Student: The target is an ASCH domain-containing protein from the Terrabacteria group.

Target sequence: MNINVENYWKKFIKENKLNEKIIYTEHFYFGNTEEMANDLGKLVLNGTKKATSSLLKQYEIENENIPKVDQYSIVTDFKGNPKCIIKTTNVRFIKYKDMTFDICKLEGEDDNLESWKNKHYTFFKRIADENNFVFNEDLVIVFEEFKLVYK

Starting minibinder: FGFRLPASERKVKNMPAEQVKDPSLRRELERLQAEIEQMRRAGDDYPIEARRRLLQRLRAFLAAAQ

A model of the two together, with the target as the first chain:
């Protein structure tokens, strides 16, 4: 249990007069480095980043439940200090090859589809290598949309 | 890059030691948490083969600890 995250959650509940029985699902930072976690967190805080992409295959390998609408998550910096709370608003399943800019622009990280595809190819290929499966363009993306509800 | 870290890594990283009753599993938890920190400090310098082995250890630990 991260006591700073727990106190942050309790503050959110109290300040918004929410039911004390509601829970957050996870706390985490985006990315895999301190720089990335801090940069992507800032995009969420300023309203630019409203979505995130994962491989469905990763949820299967990890035996993890797919995100669900109305789940709360606490976004932290790399060191685990809470920075904001997001609420999942939509979950879509889209093949990598079928991604469009109208959709992926919601992640707030790329100016066009080619940029998104190049970055995510590199990233998803690394995940495939780490987990001993082959990347191909038919892999299904879990596209999770969210809104900022507390900072 | 909008992804979250793998669920196994997040769950192990965030697991309180008191949640694990078996002393040998608790020691493994501590070793895994230290290795996660080392991997994240190293970034791209952390070998991909070591990362594969760590991911396998994380998943095995979660299965044993449930």
């Amino acid at each position: 249990m991260n006591i700073n995250v727990e106190n942050y959650w309790k503050k959110f509940i109290k300040e918004n007069k929410l039911n004390e029985k509601i829970i957050y699902t996870e706390h985490f930072y985006f990315g895999n480095t301190e720089e990335m976690a801090n940069d992507l967190g800032k995009l969420v805080l300023n309203g630019t980043k409203k979505a995130t992409s994962s491989l469905l295959k990763q949820y299967e390998i990890e035996n993890e439940n797919i995100p669900k609408v109305d789940q709360y998550s606490i976004v932290t910096d790399f060191k685990g200090n809470p920075k904001c709370i997001i609420k999942t608003t939509n979950v879509r399943f889209i093949k990598y090859k079928d991604m469009t800019f109208d959709i992926c622009k919601l992640e707030g990280e790329d100016d066009n589809l080619e940029s998104w595809k190049n970055k995510h190819y590199t990233f998803f290929k690394r995940i495939a290598d780490e987990n001993n499966f082959v990347f191909n363009e038919d892999l299904v993306i879990v596209f999770e949309e969210f809104k900022l509800v507390y900072k | 890059f909008g992804f979250r870290l793998p669920a196994s890594e997040r769950k192990v990283k965030n697991m309180p030691a008191e949640q694990v009753k078996d002393p040998s599993l608790r020691r493994e938890l501590e070793r895994l948490q230290a290795e996660i920190e080392q991997m994240r400090r190293a970034g791209d310098d952390y070998p991909i083969e070591a990362r594969r082995r760590l991911l396998q250890r994380l998943r095995a630990f979660l299965a044993a600890a449930q």

The structures and binding outcomes here are all computed, with no affinity measurements behind them.

The first trial changes binder Arg4 to Tyr, Pro6 to His and Arg51 to Tyr. On the target, Arg4 touches Phe28 and pairs with Glu144, Pro6 grazes Gln58 and Glu62, and Arg51 pairs with Glu130. What happens?

Tutor: The modelled interface deteriorates, so the start remains the working design. Tyr4 moves toward target Phe123 and Arg126, His6 hydrogen-bonds to Asn131, and Tyr51 only rests against Glu130. These contacts probably fail to repay the lost salt bridges.

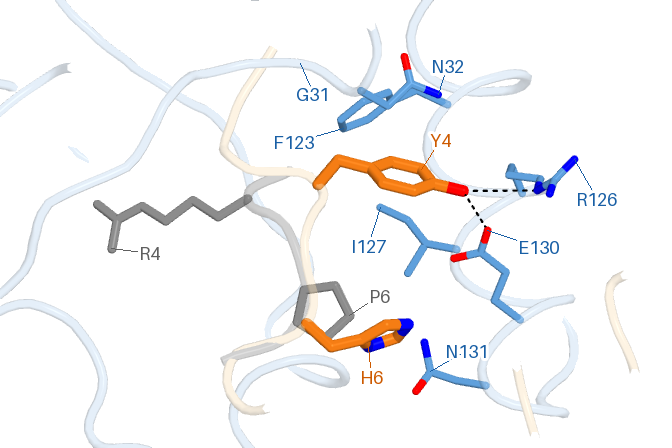
Binder Arg4 to Tyr and Pro6 to His near target Phe123, Arg126 and Asn131, with old side chains overlaid in gray, new ones in orange and target residues in blue. Each close-up shows one of several predicted models, with close polar atoms joined by dashes; only those that persist from model to model count as bonds in the text.

Student: What about Leu5 to Ala and Arg10 to Met? Leu5 lies against target Tyr29 and Asn32, and Arg10 pairs with Glu64.

Tutor: Predicted affinity hardly moves, and neither is kept. Ala5 bonds to target Tyr29 through the backbone, and Met10 meets His27 and Tyr29. Binder Lys11 takes over the Glu64 salt bridge, perhaps compensating.

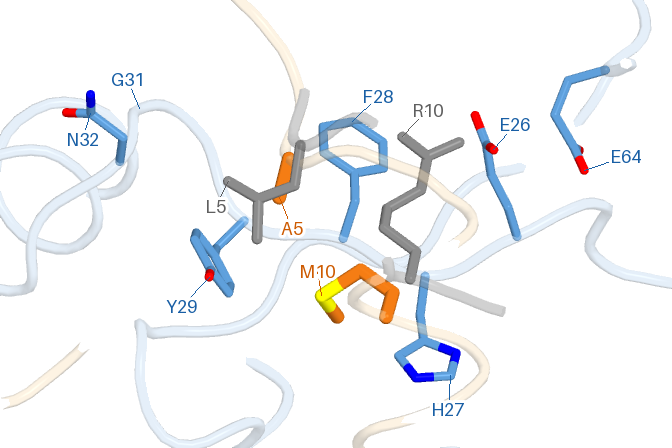
Leu5 to Ala and Arg10 to Met beside target His27, Tyr29 and Glu64.

Student: And Phe1 to Asn with Phe3 to Glu? Phe1 contacts target Met36, Lys119 and Phe123, with a backbone bond to Glu109. Phe3 contacts Asn32 and Phe123 and bonds to Gly31's backbone.

Tutor: The calculation favors this pair, which enters the working design. Asn1 sits against target His120, while Glu3 keeps the Gly31 bond and Phe123 contact. Binder Arg4 also gains a hydrogen bond to target Tyr59. Smaller polar residues may let the binder's N-terminal loop settle better.

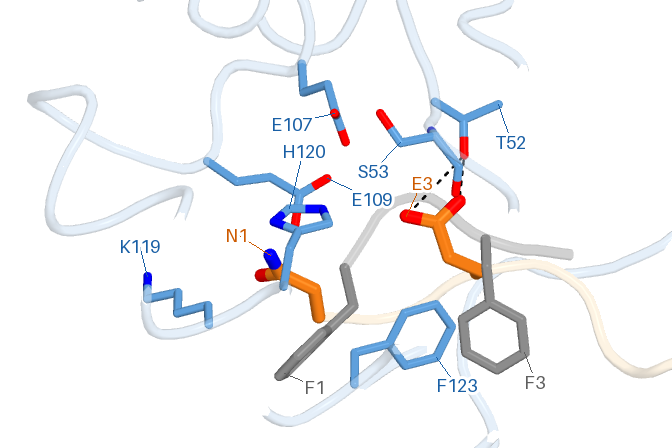
Phe1 to Asn and Phe3 to Glu near target Glu109, His120 and Phe123.

Student: Next come Arg4 to Lys and Phe61 to Leu. Arg4 now engages target Glu26, Phe28, Phe30 and Tyr59; Phe61 has no lasting partner there.

Tutor: They are strongly disfavored and dropped, and the binder cannot be placed reliably. Lysine keeps the charge, so losing Phe61 may unsettle the binder's own fold, but neither mutation is tested alone.

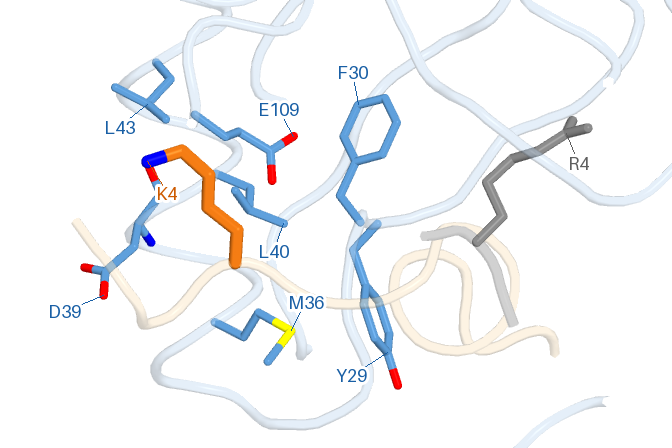
Arg4 to Lys, overlaid on the earlier pose near target Tyr29, Phe30 and Met36.

Student: Consider Asn14 to Gln and Arg52 to Glu. Asn14 brushes target His27, while Arg52 contacts Glu130 and hydrogen-bonds to Asn132 and Asp129's backbone.

Tutor: The modelled interaction gets much weaker, so both are discarded. Gln14 bonds to target His27, but Glu52 loses the Asp129 bond. A negative charge beside target Asp129 and Glu130 is probably repelled.

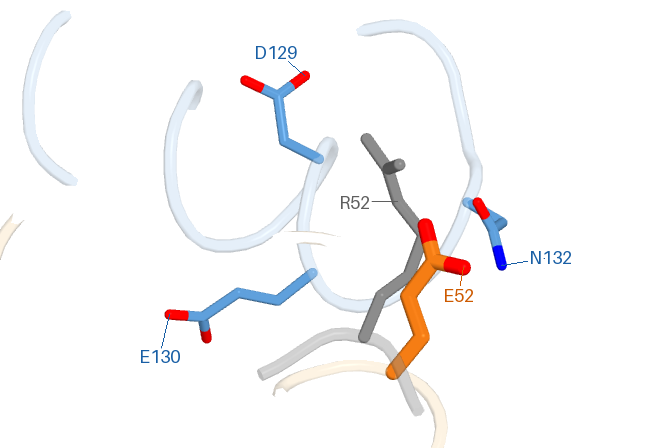
Arg52 to Glu beside target Asp129, Glu130 and Asn132.

Student: How do Glu3 to Thr, Arg4 to Tyr and Ala7 to Ile fare? Glu3 holds target Gly31 and Phe123, Arg4 pairs with Glu26, and Ala7 contacts Glu62 and Glu64.

Tutor: They are expected to reduce affinity sharply and are left behind. Thr3 shifts to target Phe28 and Thr52, Tyr4 to Tyr29, Gly31 and Asn32, and Ile7 stays by the glutamates. Binder Leu5 loses its contacts, suggesting a loop pulled out of register.

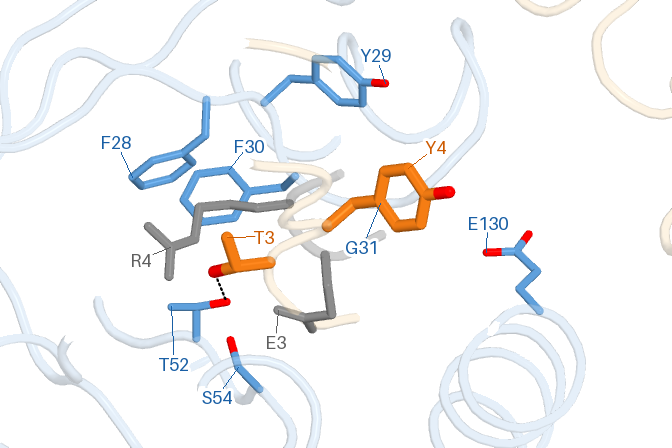
Glu3 to Thr and Arg4 to Tyr near target Phe28, Tyr29, Gly31 and Thr52.

Student: Take Arg4 to Lys, Asn14 to Asp and Ala63 to Lys. Arg4 still pairs with target Glu26, Asn14 skims His27, and Ala63 has no regular target contact.

Tutor: The modelled interface improves, and all three carry forward. Lys4 pairs with target Glu26 and Glu144 and lies against Phe28. Asp14 bonds to His27 and Met1's backbone, while Lys63 stays free. Lysine evidently can suit that acidic patch, which casts more suspicion on the earlier Phe61 mutation.

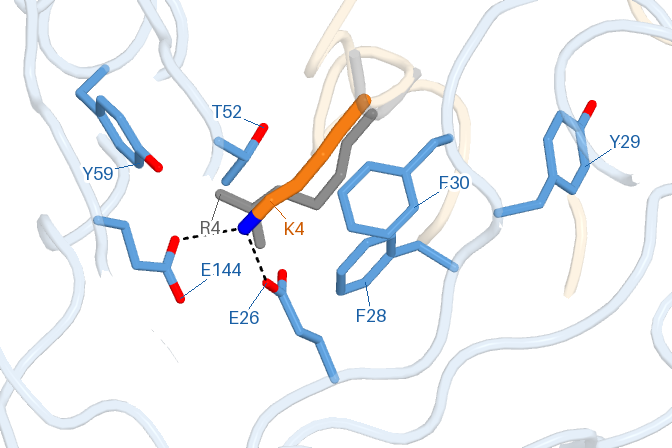
Arg4 to Lys among target Glu26, Phe28 and Glu144.

Student: What of Arg41 to Gln and Asp45 to Gly, where neither residue steadily touches the target?

Tutor: These are expected to enhance affinity and join the working design. Neither replacement reaches the target. Binder Asn1 gains contact with target His120 and binder Leu55 leaves Glu130, but that hardly explains the result.

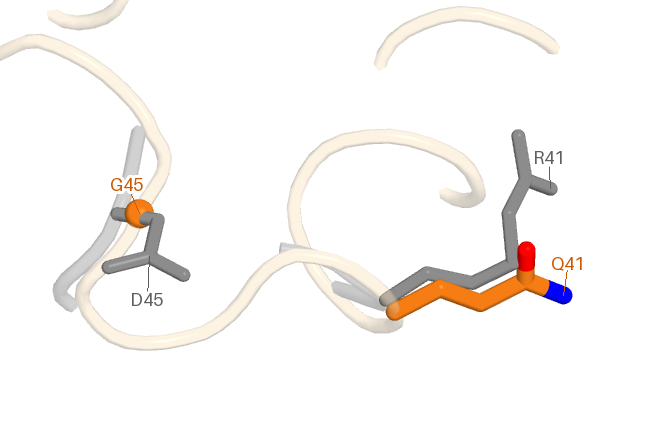
Arg41 to Gln and Asp45 to Gly, with no target residue close enough to draw.

Student: Now Asn1 to Tyr, Arg40 to Ile and Ile48 to His. Asn1 hydrogen-bonds to target Glu109 and His120, Arg40 to Tyr29 and Phe78's backbone, and Ile48 rests on Asp129 and Glu130.

Tutor: The calculation strongly disfavors the set, so it goes. Tyr1 spreads over target Met36, Leu40 and Phe123, His48 meets Arg126 and Glu130, and Ile40 scarcely reaches Phe78. Losing Arg40's hydrogen bonds is one plausible cost.

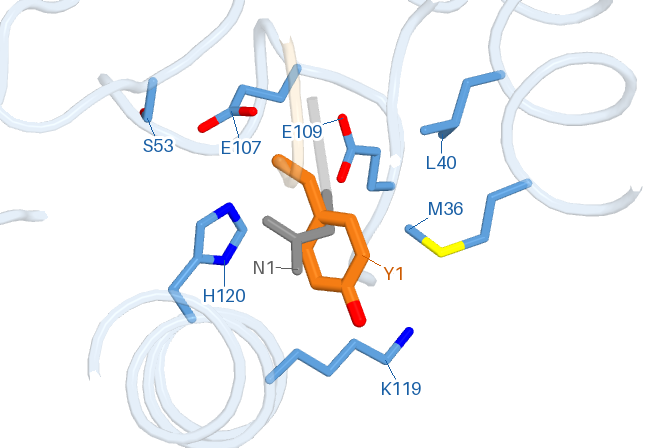
Asn1 to Tyr near target Met36, Leu40 and His120.

Student: And Ser24 to Ala with Arg27 to Ala, both lacking stable target contacts?

Tutor: The modelled interface is about as good, and the working design stands. Both alanines stay clear of the target, probably explaining the indifference.

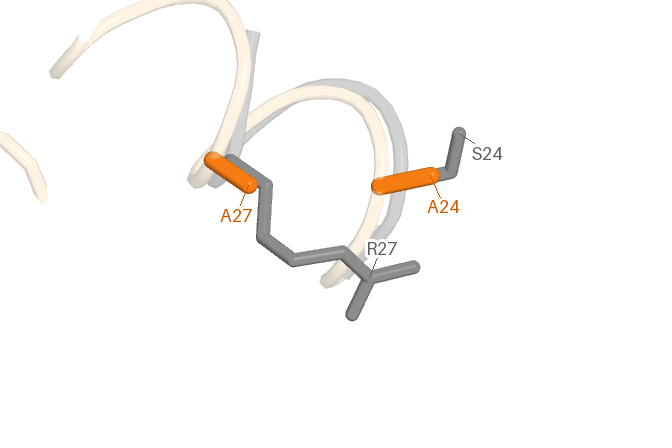
Ser24 to Ala and Arg27 to Ala, with no target residue within drawing range.

Student: Suppose Ser24 to Ala comes with Ile48 to Phe and Leu58 to Ser. Only Ile48 consistently touches the target, at Asp129 and Glu130.

Tutor: The modelled interaction gets stronger, and all three are adopted. Phe48 keeps the same partners, while the others remain uninvolved. Binder Glu3 gains a salt bridge to target Arg126 and contacts with Gly31 and Asn32. A subtle repositioning may be responsible, with no single mutation to credit.

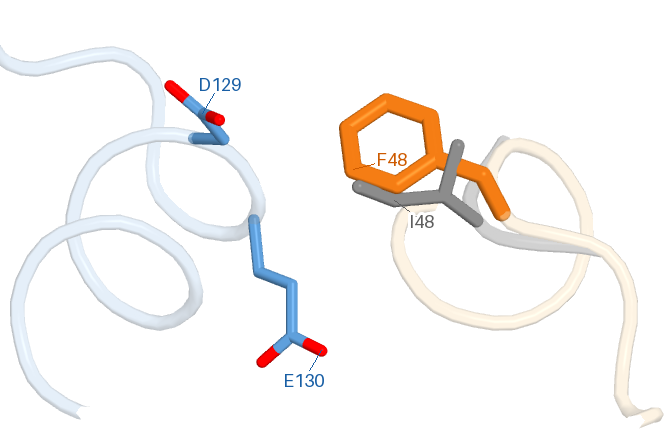
Ile48 to Phe against target Asp129 and Glu130.

Student: What follows from Asp14 to Val, Phe48 to Val and Gln56 to Leu? Asp14 bonds to target Met1 and His27, Phe48 covers Asp129 and Glu130, and Gln56 grazes Asn132.

Tutor: Predicted affinity falls steeply, and they are rejected. No dependable binding arrangement emerges. Valine cannot replace Asp14's side-chain hydrogen bond and is a poor helix former, either of which might matter.

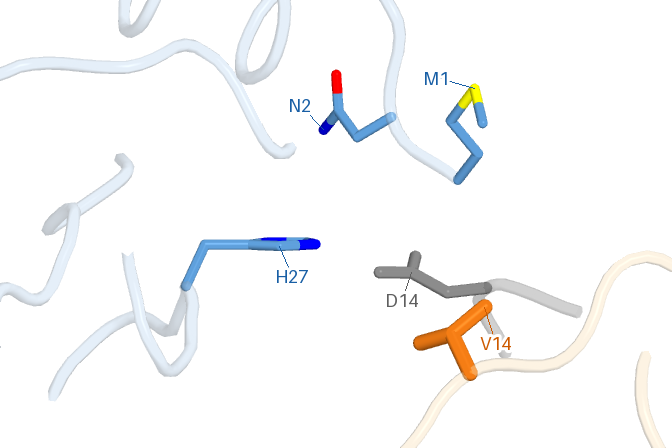
Asp14 to Val, overlaid on the earlier pose near target Met1 and His27.

Student: How about Gly2 to Lys and Asp14 to Glu? Gly2 lightly touches target residues including Thr52, Ser53 and His120; Asp14 holds Met1 and His27.

Tutor: The modelled interface deteriorates badly, so neither stays. Lys2 takes target Glu26, Glu144 and Phe28, the patch Lys4 had occupied, and binder Glu3 loses its Gly31 bond. Glu14 gives up its hydrogen bonds. Glycine's site may have no room for a long side chain, forcing the loop to shift.

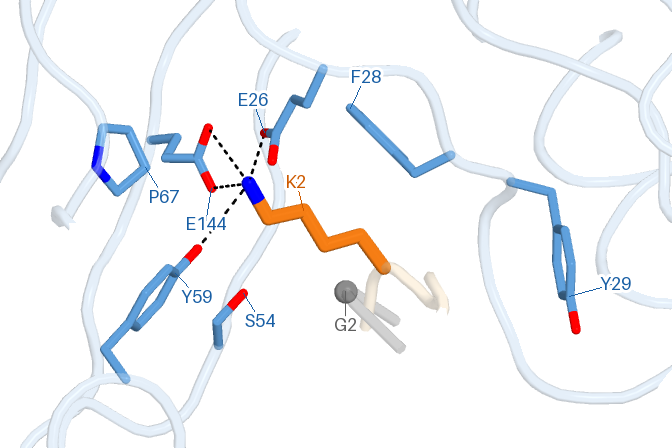
Gly2 to Lys near target Glu26, Phe28 and Glu144.

Student: Then Lys4 to Arg, Leu5 to Ile and Arg59 to Lys? Lys4 contacts target Glu26 and Phe28, Leu5 lies on Tyr29, and Arg59 links Glu62 and Asn131.

Tutor: Conservative as they look, they are heavily disfavored and dropped. Arg4 pairs with target Glu26 and Glu144, and Ile5 contacts Phe28 and Tyr29. However, Lys59 keeps only Asn131, and binder Glu3 loses target Arg126. Those broken salt bridges may outweigh the gains.

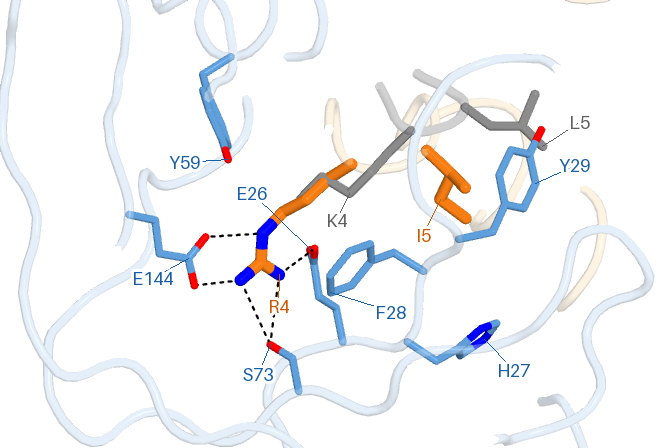
Lys4 to Arg and Leu5 to Ile beside target Glu26, Phe28, Tyr29 and Glu144.

Student: Consider Glu3 to Ala, Pro16 to Phe and Arg52 to Tyr. Glu3 engages target Gly31, Asn32, Phe123 and Arg126, Pro16 brushes Met1, and Arg52 contacts Glu130 and Asn132.

Tutor: A large drop in affinity is expected, and they are set aside. The binder's placement becomes uncertain. Removing charges that complement separate target patches is a likely contributor.

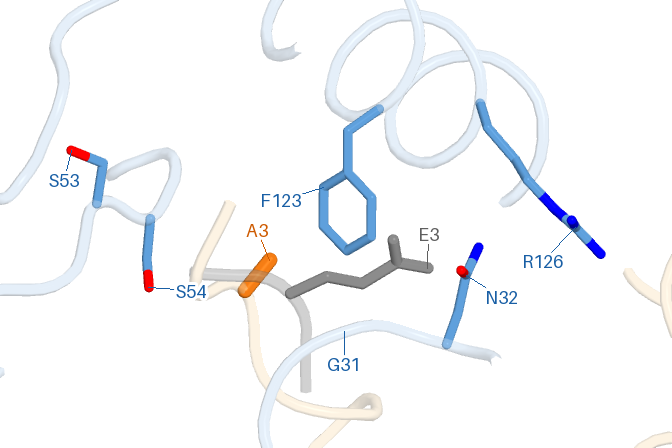
Glu3 to Ala near target Gly31, Phe123 and Arg126.

Student: What about Pro6 to His and Arg10 to Lys? Pro6 rests on target Glu62, and Arg10 bridges Glu26 and Glu64.

Tutor: The modelled interaction weakens greatly, and the working design stays. His6 bonds to target Glu130, while Lys10 turns to His27 and Phe28. Since methionine at position 10 was tolerated in another pairing, losing proline's rigidity is a reasonable suspect.

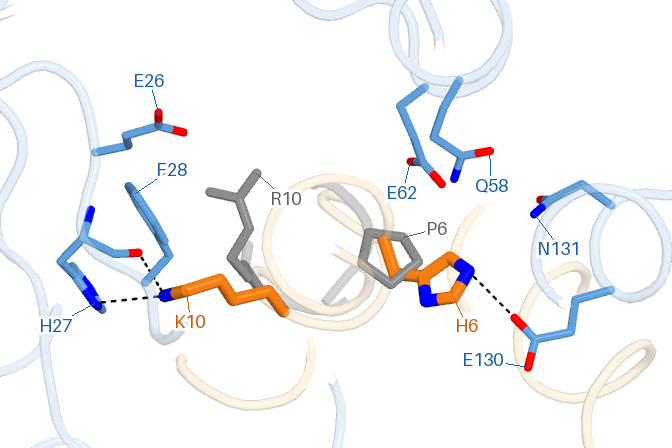
Pro6 to His and Arg10 to Lys near target His27, Phe28, Glu62 and Glu130.

Student: And Lys13 to Met, Met15 to Ile and Phe48 to Ile? Lys13 has no steady partner, Met15 skims target Met1, and Phe48 covers Asp129 and Glu130.

Tutor: The calculation is largely indifferent, and none is retained. Each replacement behaves much like its predecessor, suggesting that position 48 does not require an aromatic ring.

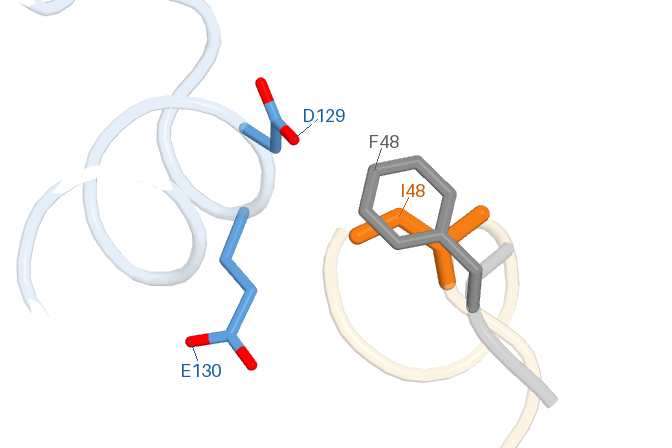
Phe48 to Ile against target Asp129 and Glu130.

Student: Take Asn1 to Ala, Gln41 to Tyr and Arg52 to Lys. Asn1's backbone bonds to target Lys49, Glu107 and Glu109, Gln41 grazes Phe78, and Arg52 contacts Glu130 and Asn132.

Tutor: Expected affinity is essentially unchanged, so the working design holds. Ala1 only brushes target Phe123, Tyr41 settles against Phe78, and Lys52 preserves arginine's contacts. Gains and losses may cancel, and positive charge seems sufficient at position 52.

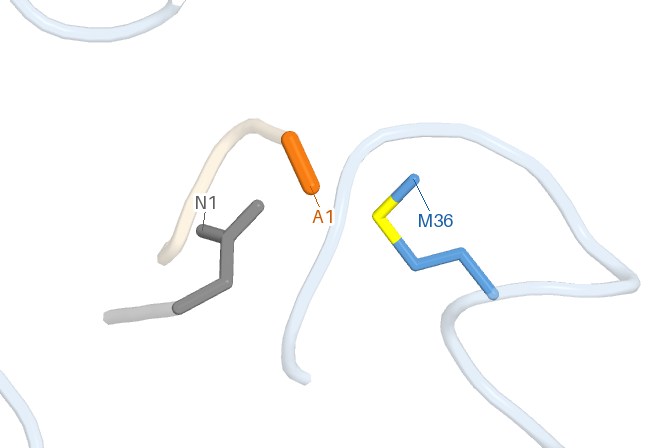
Asn1 to Ala near target Met36, with the old binder overlaid on the new pose.

Student: What of Ala7 to Ile, Leu55 to Lys and Arg59 to Asn? Ala7 touches target Glu64, Leu55 touches Glu130, and Arg59 links Glu62 and Asn131.

Tutor: The modelled interface deteriorates severely, and they are discarded. No trustworthy pose remains. Both Ile7 and loss of Arg59 appeared in earlier setbacks, so crowding or a missing salt bridge could be responsible.

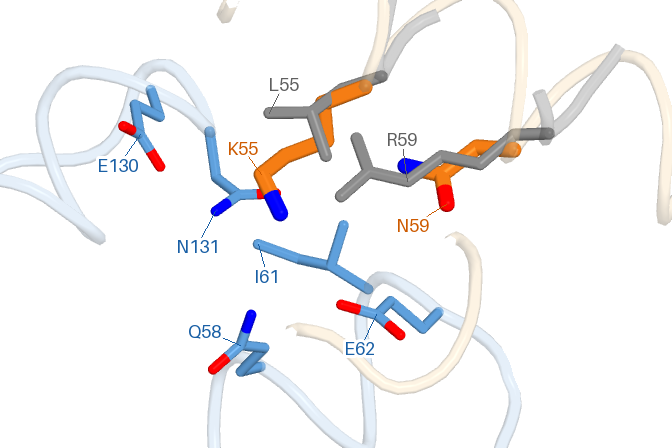
Leu55 to Lys and Arg59 to Asn near target Glu62, Glu130 and Asn131.

Student: Which design comes out best?

Tutor: The working design formed when Ser24 to Ala, Ile48 to Phe and Leu58 to Ser were adopted. It also carries Asn1, Glu3, Lys4, Asp14, Gln41, Gly45 and Lys63. Its interface is confidently modelled, and its predicted binding is far better than the start's.

Final sequence: NGEKLPASERKVKDMPAEQVKDPALRRELERLQAEIEQMRQAGDGYPFEARRRLLQRSRAFLKAAQ

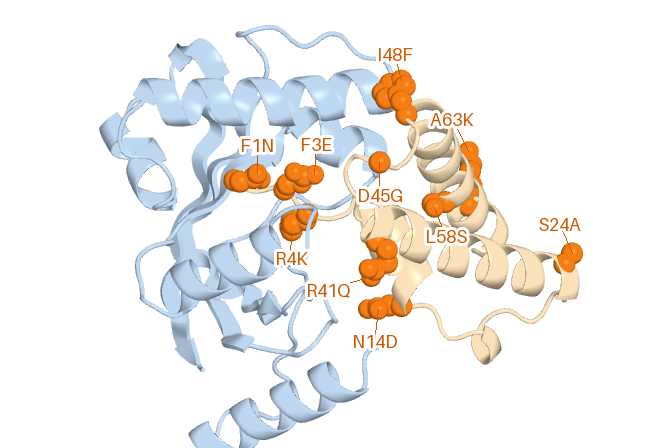
The final complex, with the target pale blue, the binder pale orange and side chains that differ from the start as orange spheres.

Student: So what does this target want from a binder?

Tutor: The predictions favor a closely fitted N-terminal loop: a small residue at position 1, glycine at 2, Glu3 bonding to target Gly31 and pairing with Arg126, and a positive residue at 4 beside Glu26 and Phe28. Binder Leu5 lies on target Tyr29, while Pro6, Ala7 and Ser8 fit against Glu62 and Glu64.

Along the helices, they favor binder Arg10 near target Glu26 and Glu64, Asp14 at Met1 and His27, and Arg40 at Tyr29 and Phe78. The target's Asp129 to Asn132 stretch suits a sizeable hydrophobic residue at binder position 48, Arg51, a positive residue at 52, Leu55, and Arg59, which also reaches Glu62.

They argue against bulk at binder positions 2 and 7, tyrosine at 4, histidine at 6, an acid at 52, and replacing Arg40, Arg59 or Phe61. Because the mutations came in groups, each of these preferences is an inference.